# Fitting a minibinder to a mixed greasy and charged surface

This site asks a binder to cover exposed methionine and isoleucine side chains while also satisfying the lysines, arginines and backbone groups around them. Burying the greasy parts is favorable, but stripping water from a charge without supplying a partner is costly.

The target is a CD-NTase associated protein 4-like DNA endonuclease domain-containing protein from Bacteroidota, and the designs are a ranked series of variants of an 80-residue minibinder. All structures and binding effects here are computed, with none tested at the bench.

Target sequence, possibly a single domain: MMIKRIKSHKVLADFVEDTCCENEICVTFDDGISSSDYVIIKVDNYYNSLNIEERPASIDCLIIRKCIKTGYGLTLVELKKTDTGKGFEVENMQEKFKTTLYDFMKNRFKNPLDINYSEIKLFFVSRQEIHKRDLGLKMEVLINTRFRFNDRTLMIIPKMPTPTIKNCYS

Starting binder: MPKKFRIIHERVISPMDQKGLSPEEVRLVVDSARAEVEDYLGPVLKALDPRKVKDVRVRVSEREEGDDLVVYGRIDIEYR

Folding the sequences together gives this model.
Amino acid sequence: MMIKRIKSHKVLADFVEDTCCENEICVTFDDGISSSDYVIIKVDNYYNSLNIEERPASIDCLIIRKCIKTGYGLTLVELKKTDTGKGFEVENMQEKFKTTLYDFMKNRFKNPLDINYSEIKLFFVSRQEIHKRDLGLKMEVLINTRFRFNDRTLMIIPKMPTPTIKNCYS
Amino acid sequence: MPKKFRIIHERVISPMDQKGLSPEEVRLVVDSARAEVEDYLGPVLKALDPRKVKDVRVRVSEREEGDDLVVYGRIDIEYR
Repeated sequence: MMIKRIKSHKVLADFVEDTCCENEICVTFDDGISSSDYVIIKVDNYYNSLNIEERPASIDCLIIRKCIKTGYGLTLVELKKTDTGKGFEVENMQEKFKTTLYDFMKNRFKNPLDINYSEIKLFFVSRQEIHKRDLGLKMEVLINTRFRFNDRTLMIIPKMPTPTIKNCYS
Repeated sequence: MPKKFRIIHERVISPMDQKGLSPEEVRLVVDSARAEVEDYLGPVLKALDPRKVKDVRVRVSEREEGDDLVVYGRIDIEYR
């Protein structure tokens, strides 16, 4: 089982956590999803643990869950920690998703992470204030960025706190 | 002349997103994509200053882009 393999993986297990939260910005799970059916990897913690001079930017959480029928769903989550647009850089956010998809998943942890997922979602989770400001131009550029992965075109989905991860196909 | 501004948000549904799904399951995928687009538009509209805005038009639609289906939301803003 992929989820058990991750939770017992010699490296990844150290970065598995029970929640995806920072500074009251969280992601939750639908009541019907058992904790044994998903895993949360703190990707930024992995890169911060590396002893290198210039660490790649990465997202906060990589979430894998079992789908109802078959296969696995992937959700990448970036949590914006502040109520303001201070420090919000579009290229940095784009790089966080690129690093996670193409270095973390396709290179460093190809086994076990590089599989065909039944569903893939990219979440950018932030407080309402960041959506209301003149950052709409930055947000438009960000959410219209396209990534190619698993023979899919992926785009970033902006979410308000506290989004709920649903079963695959919901 | 009034200033005009356009905001677009898209979701792309590729053939891989539909692989192995029944027509009803595909409909759910499309409906989910539409909901995701709509969920973005609300906060954007609430952030607009009604004193500065002359007109706002909102549309959610679909188009084909090669083998992909693109669900998009569009906000057209006209400033005073």

The starting binder meets the target mainly through its first strand, the following loop and its first helix. Edits always refer to binder residues.

## Step 1: E36D

With E36D applied, predicted binding is enhanced, and this variant becomes the current lead. On the binder's helix, E36 forms a salt bridge with target K121. Aspartate keeps the charge but is one methylene shorter, and it pairs with target K159 while resting against I157. That fit may outweigh binder R11 losing its contacts with target M155 and the I156 backbone.

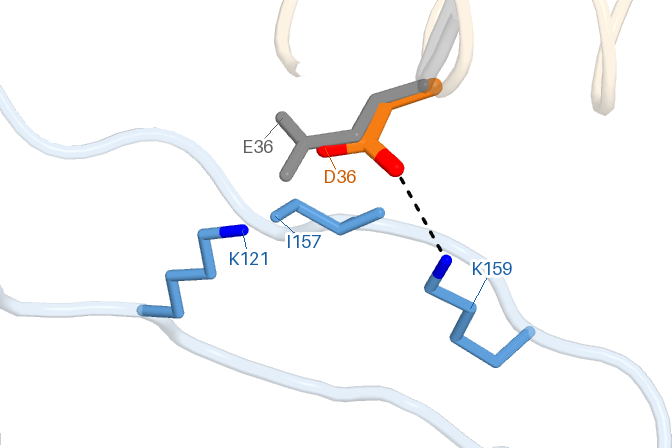
E36D with target K121, I157 and K159, showing the old side chain in gray, the new one in orange and target residues in blue. The close-ups each come from a single predicted structure, whose polar contacts are dashed; the text counts only contacts that most of the models share.

## Step 2: V12I

What V12I does to modeled binding is leave it about as is, so valine stays. Both side chains sit on the first strand against target T153 and M155, and the extra carbon finds no new partner. Elsewhere, binder R11 approaches the like-charged target K121, while target R146 loses both an attractive neighbor, binder E65, and a repulsive one, binder R63.

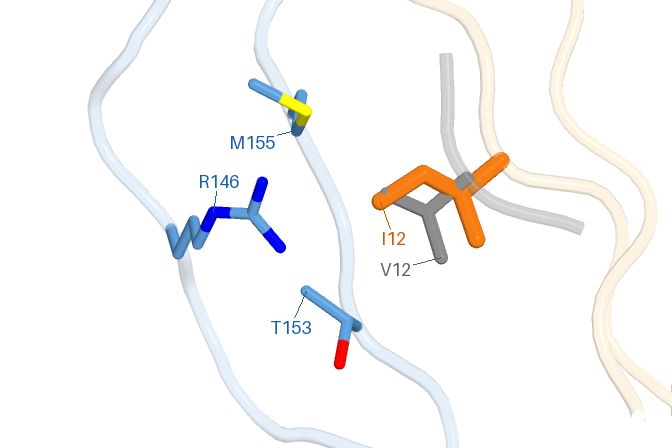
V12I beside target R146, T153 and M155.

## Step 3: H9Y+R11L

For H9Y+R11L, the predicted direction of binding is downward, and the pair is dropped. Tyrosine keeps histidine's contacts with target I143 and P158 and adds a hydrogen bond to the I156 backbone. Leucine touches target I157, as arginine does, plus M155. The cost may lie next door on the strand, where binder E10 lets go of target R146 and M155, and binder V12 leaves target T153.

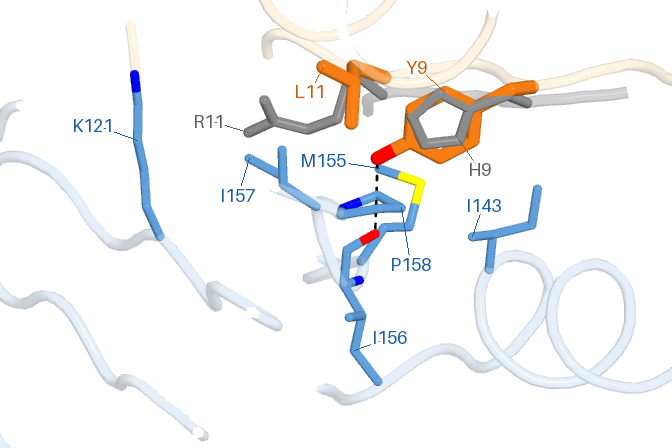
H9Y+R11L among target I143, M155, I156, I157 and P158.

## Step 4: I8V+S14P+D17E

Applied to the current lead, I8V+S14P+D17E is predicted to be highly detrimental, so it is discarded. In the lead, binder I8 makes a backbone hydrogen bond with target E140, binder S14 bonds to the target T153 backbone, and binder D17 pairs with target R152. The variant cannot be placed reliably. Proline removes serine's hydroxyl and constrains the loop, which makes it a suspect, though any of the edits could contribute.

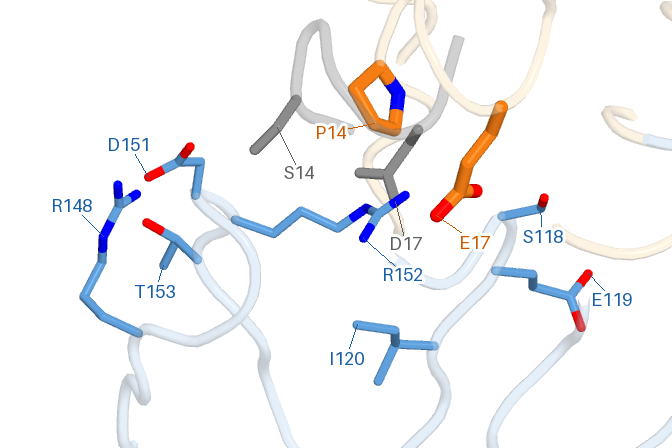
S14P and D17E near target D151, R152 and T153.

## Step 5: I7H+M16T+A47Y

With I7H+M16T+A47Y applied, binding is expected to fall sharply, and the lead stands. Beforehand, binder I7 grazes target E140, binder M16 lies on target D151 and R152, and binder A47 meets target K132. No trustworthy bound arrangement emerges afterward. Threonine may be too short for the loop contact, or tyrosine too bulky for the helix site, but both ideas are guesses.

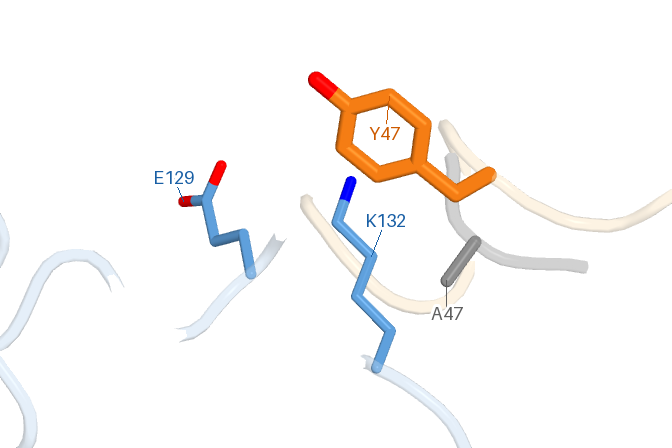
A47Y near target E129 and K132, with the variant laid onto the earlier design's pose.

## Step 6: L21A+E25S+D36T

What L21A+E25S+D36T does to computed binding is weaken it greatly, so none of it is kept. The edits trim a loop leucine that touches target S170 and remove the helix carboxylates that pair with target K69 and K159. The variant's docking is uncertain, but giving up acids opposite lysines is a plausible cause.

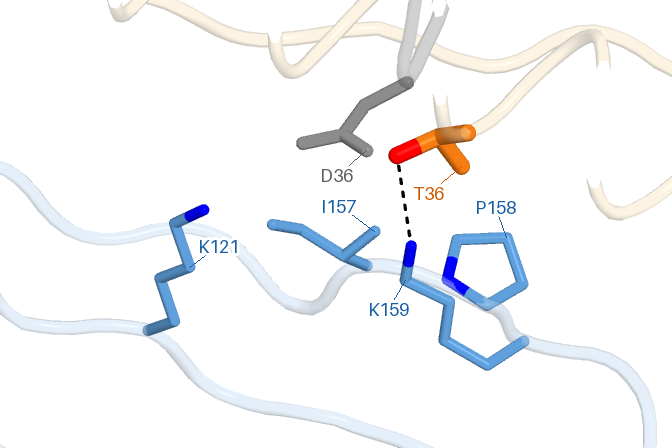
D36T with target K121, I157, P158 and K159.

## Step 7: R11L+P43I

For R11L+P43I, predicted binding moves strongly upward, making this the current lead. Binder L11 keeps arginine's contact with target I157 without bringing positive charge to a basic surface. In the helix, P43 has no consistent partner, whereas I43 nestles against target H131 and M160 and makes a backbone hydrogen bond with Q128. Binder A47 also gains target H131.

Replacing proline restores a backbone NH and may steady the helix. The new contacts cluster there, but neither edit is tested alone.

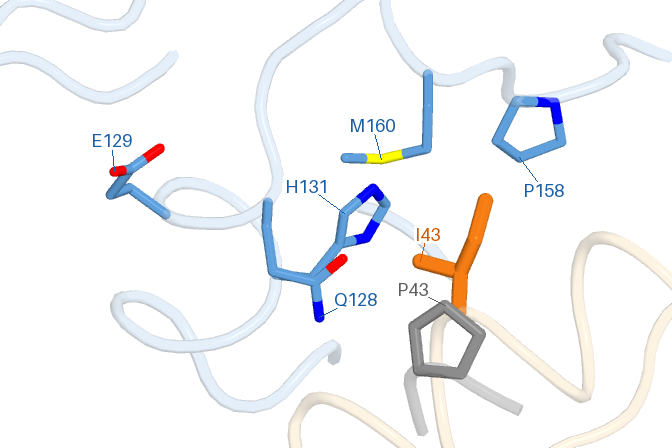
P43I among target Q128, H131 and M160.

## Step 8: D17W

D17W is predicted to be very damaging to binding, and aspartate stays. Tryptophan still leans on target R152 and adds S118, while binder I43 picks up target K159, but the salt bridge to R152 is gone. This lone edit suggests that the loop's charge pairing is worth more than added surface.

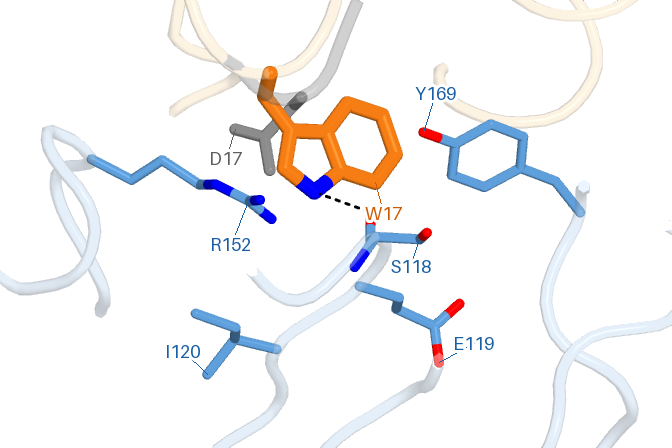
D17W near target S118, R152 and Y169.

## Step 9: H9I+D17W+D36E

With H9I+D17W+D36E applied, modeled binding is greatly reduced, and the set is rejected. In the lead, binder H9 touches target I143, binder D17 pairs with target R152, and binder D36 now bridges target K121 and K159. The variant has no dependable placement to compare. D17W is harmful by itself, so this says little about the other edits.

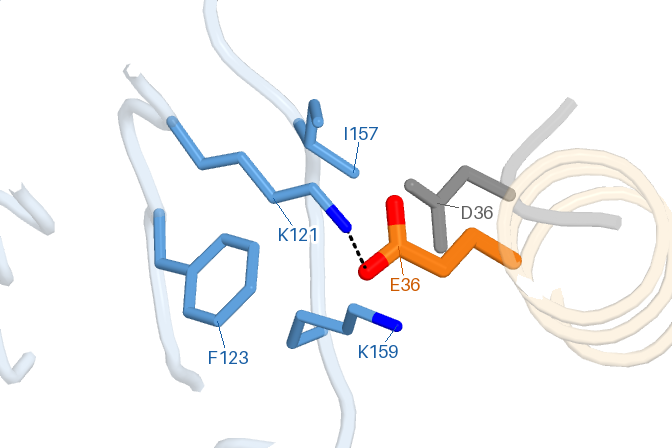
D36E beside target K121, I157 and K159.

## Step 10: I8M+E65R

I8M+E65R leaves predicted binding about where it is, and the lead is unchanged. Methionine preserves the hydrogen bond to target E140, as suits a backbone interaction. On the binder's second strand, E65R turns a salt bridge with target R146 into a like-charge approach, while binder R63 no longer sits close to that arginine. That relief may compensate, or the bridge may simply matter little.

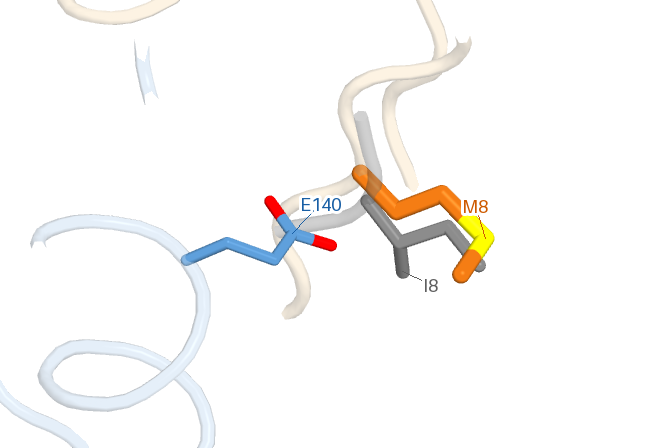
I8M next to target E140.

## Step 11: M16R+D17P+I43Y

For M16R+D17P+I43Y, the computed direction is steeply downward, so the edits are left behind. The edited loop residues give up target D151 and R152 and only brush the target's C-terminal end. Binder Y43 hydrogen-bonds to target H131 and contacts M139 and P158 in place of Q128 and M160.

The whole binder shifts, and its first strand loses target L137, the E140 hydrogen bond and the R146 salt bridge. A released loop and a bulkier helix residue could both drive that movement.

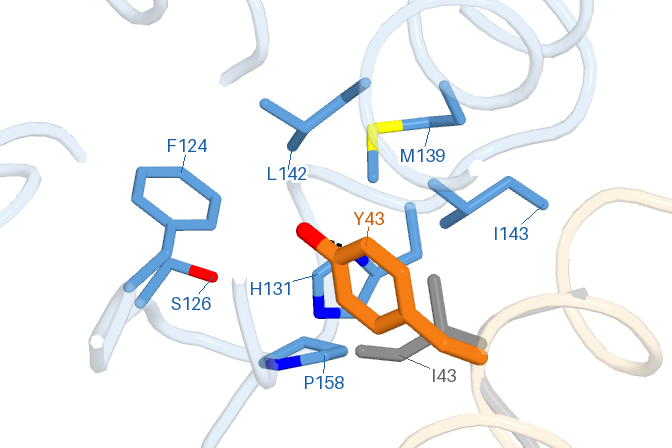
I43Y with target H131, M139 and P158, with the old binder laid onto the new pose.

## Step 12: L11K+I43F

Applied to this binder, L11K+I43F is predicted to be strongly detrimental and is not adopted. Lysine only skims target I157, which leucine covers. Phenylalanine retains target H131 and M160 but loses the Q128 hydrogen bond. Nearby, binder A47 leaves target H131 as binder V44 gains target L135. A charge probably suits the greasy strand patch poorly, and the ring may seat the helix differently.

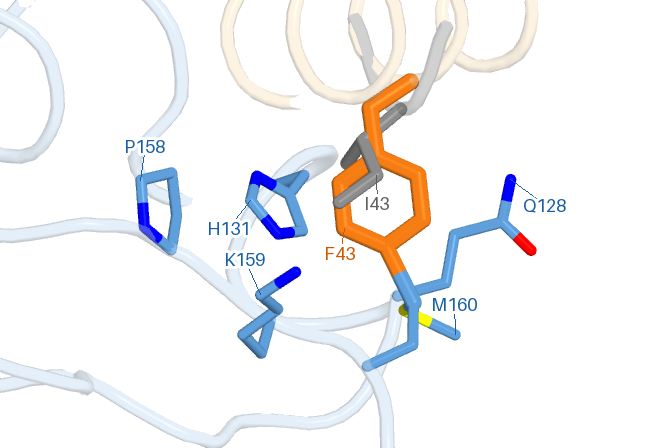
I43F among target Q128, H131 and M160.

## Step 13: E65W

With E65W applied, binding is expected to be roughly maintained, and the lead keeps glutamate. Tryptophan gives up the salt bridge with target R146 and finds no lasting contact. Binder R63 again ends up away from that arginine. Together with step 10, this suggests a tolerant position.

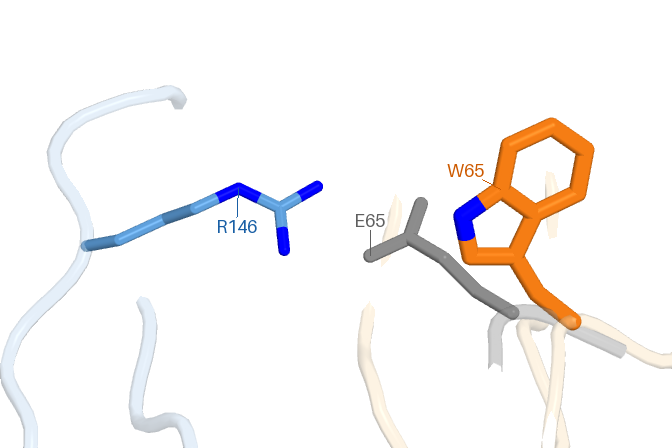
E65W and target R146.

## Step 14: F5R+V12F+A33F

What F5R+V12F+A33F does to predicted binding is strengthen it, and all three edits join the current lead. Binder position 5 trades packing against target L137 for a salt bridge with E140. Binder F12 keeps valine's partners, target T153 and M155, and extends to R146. On the helix, F33 reaches target K121, where alanine has no stable contact.

Aromatic rings can lie along arginine and lysine side chains, which may help, although the credit cannot be divided. The gain survives the loss of the hydrogen bonds from binder I8 and S14, and binder M16 moves from target D151 to N116.

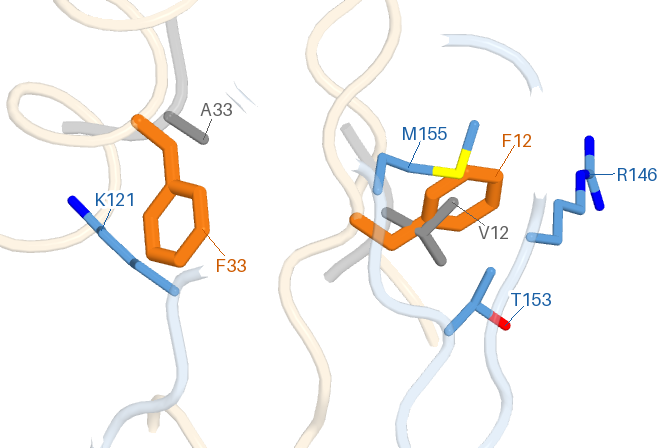
V12F and A33F with target K121, R146, T153 and M155.

## Step 15: L28I+A47T

For L28I+A47T, modeled binding heads sharply downward, and the pair is set aside. Binder position 28 touches target Y169 either way, and T47 adds target K132 to alanine's contact with H131. These local contacts do not explain the drop. Both new residues are β-branched, which helices tend to disfavor, and that might underlie the losses elsewhere: binder L11, F12 and M16 leave target I157, M155 and N116, respectively.

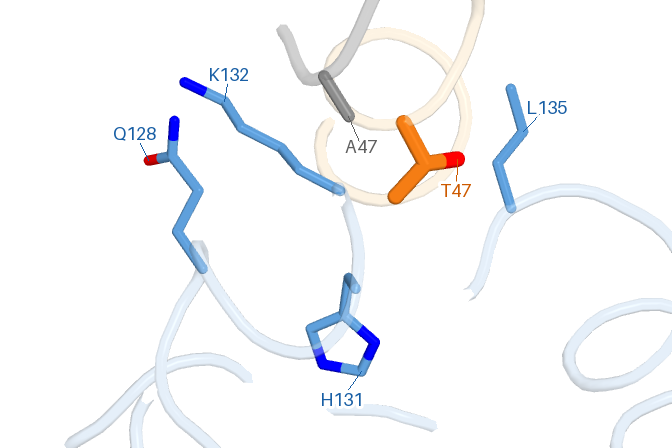
A47T near target Q128, H131, K132 and L135.

## What the predictions favor

The best design overall is the step 14 variant, carrying F5R+R11L+V12F+A33F+E36D+P43I. It is predicted to bind far better than the start, with a confidently modeled interface.

Final binder: MPKKRRIIHELFISPMDQKGLSPEEVRLVVDSFRADVEDYLGIVLKALDPRKVKDVRVRVSEREEGDDLVVYGRIDIEYR

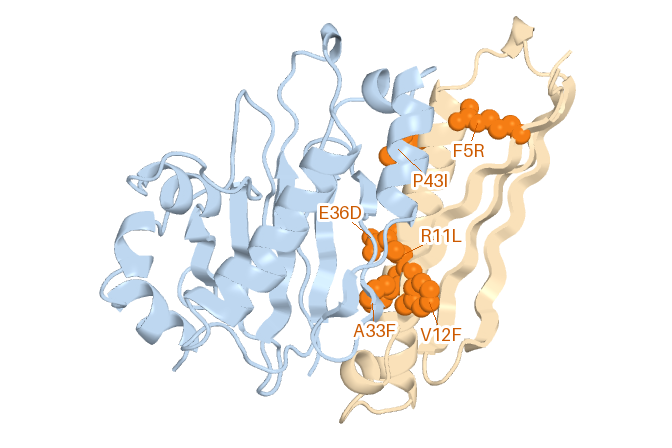
The final complex, with the target in pale blue, the binder in pale orange and side chains that differ from the start as orange spheres.

The predictions favor short acids facing the target's basic residues. The clearest cases, each backed by a single edit, are binder D17 against target R152 and binder D36 between target K121 and K159.

The favored packing comes from binder L11 and F12 over the target's M155 and I157 strand, binder H9 and Y40 on target I143, and binder I43 against target H131 and M160. Binder F33 on target K121 and binder R5 opposite target E140 complete the set. These preferences rest on combined edits or, for Y40, on contacts alone.

The predictions argue against removing the charge at binder position 17. More tentatively, they disfavor proline in the binder's loop, stripping acids from its helix, lysine at 11, aromatic rings at 43 and anything larger than alanine at 47. Binder position 65 appears free to vary, despite its modeled salt bridge.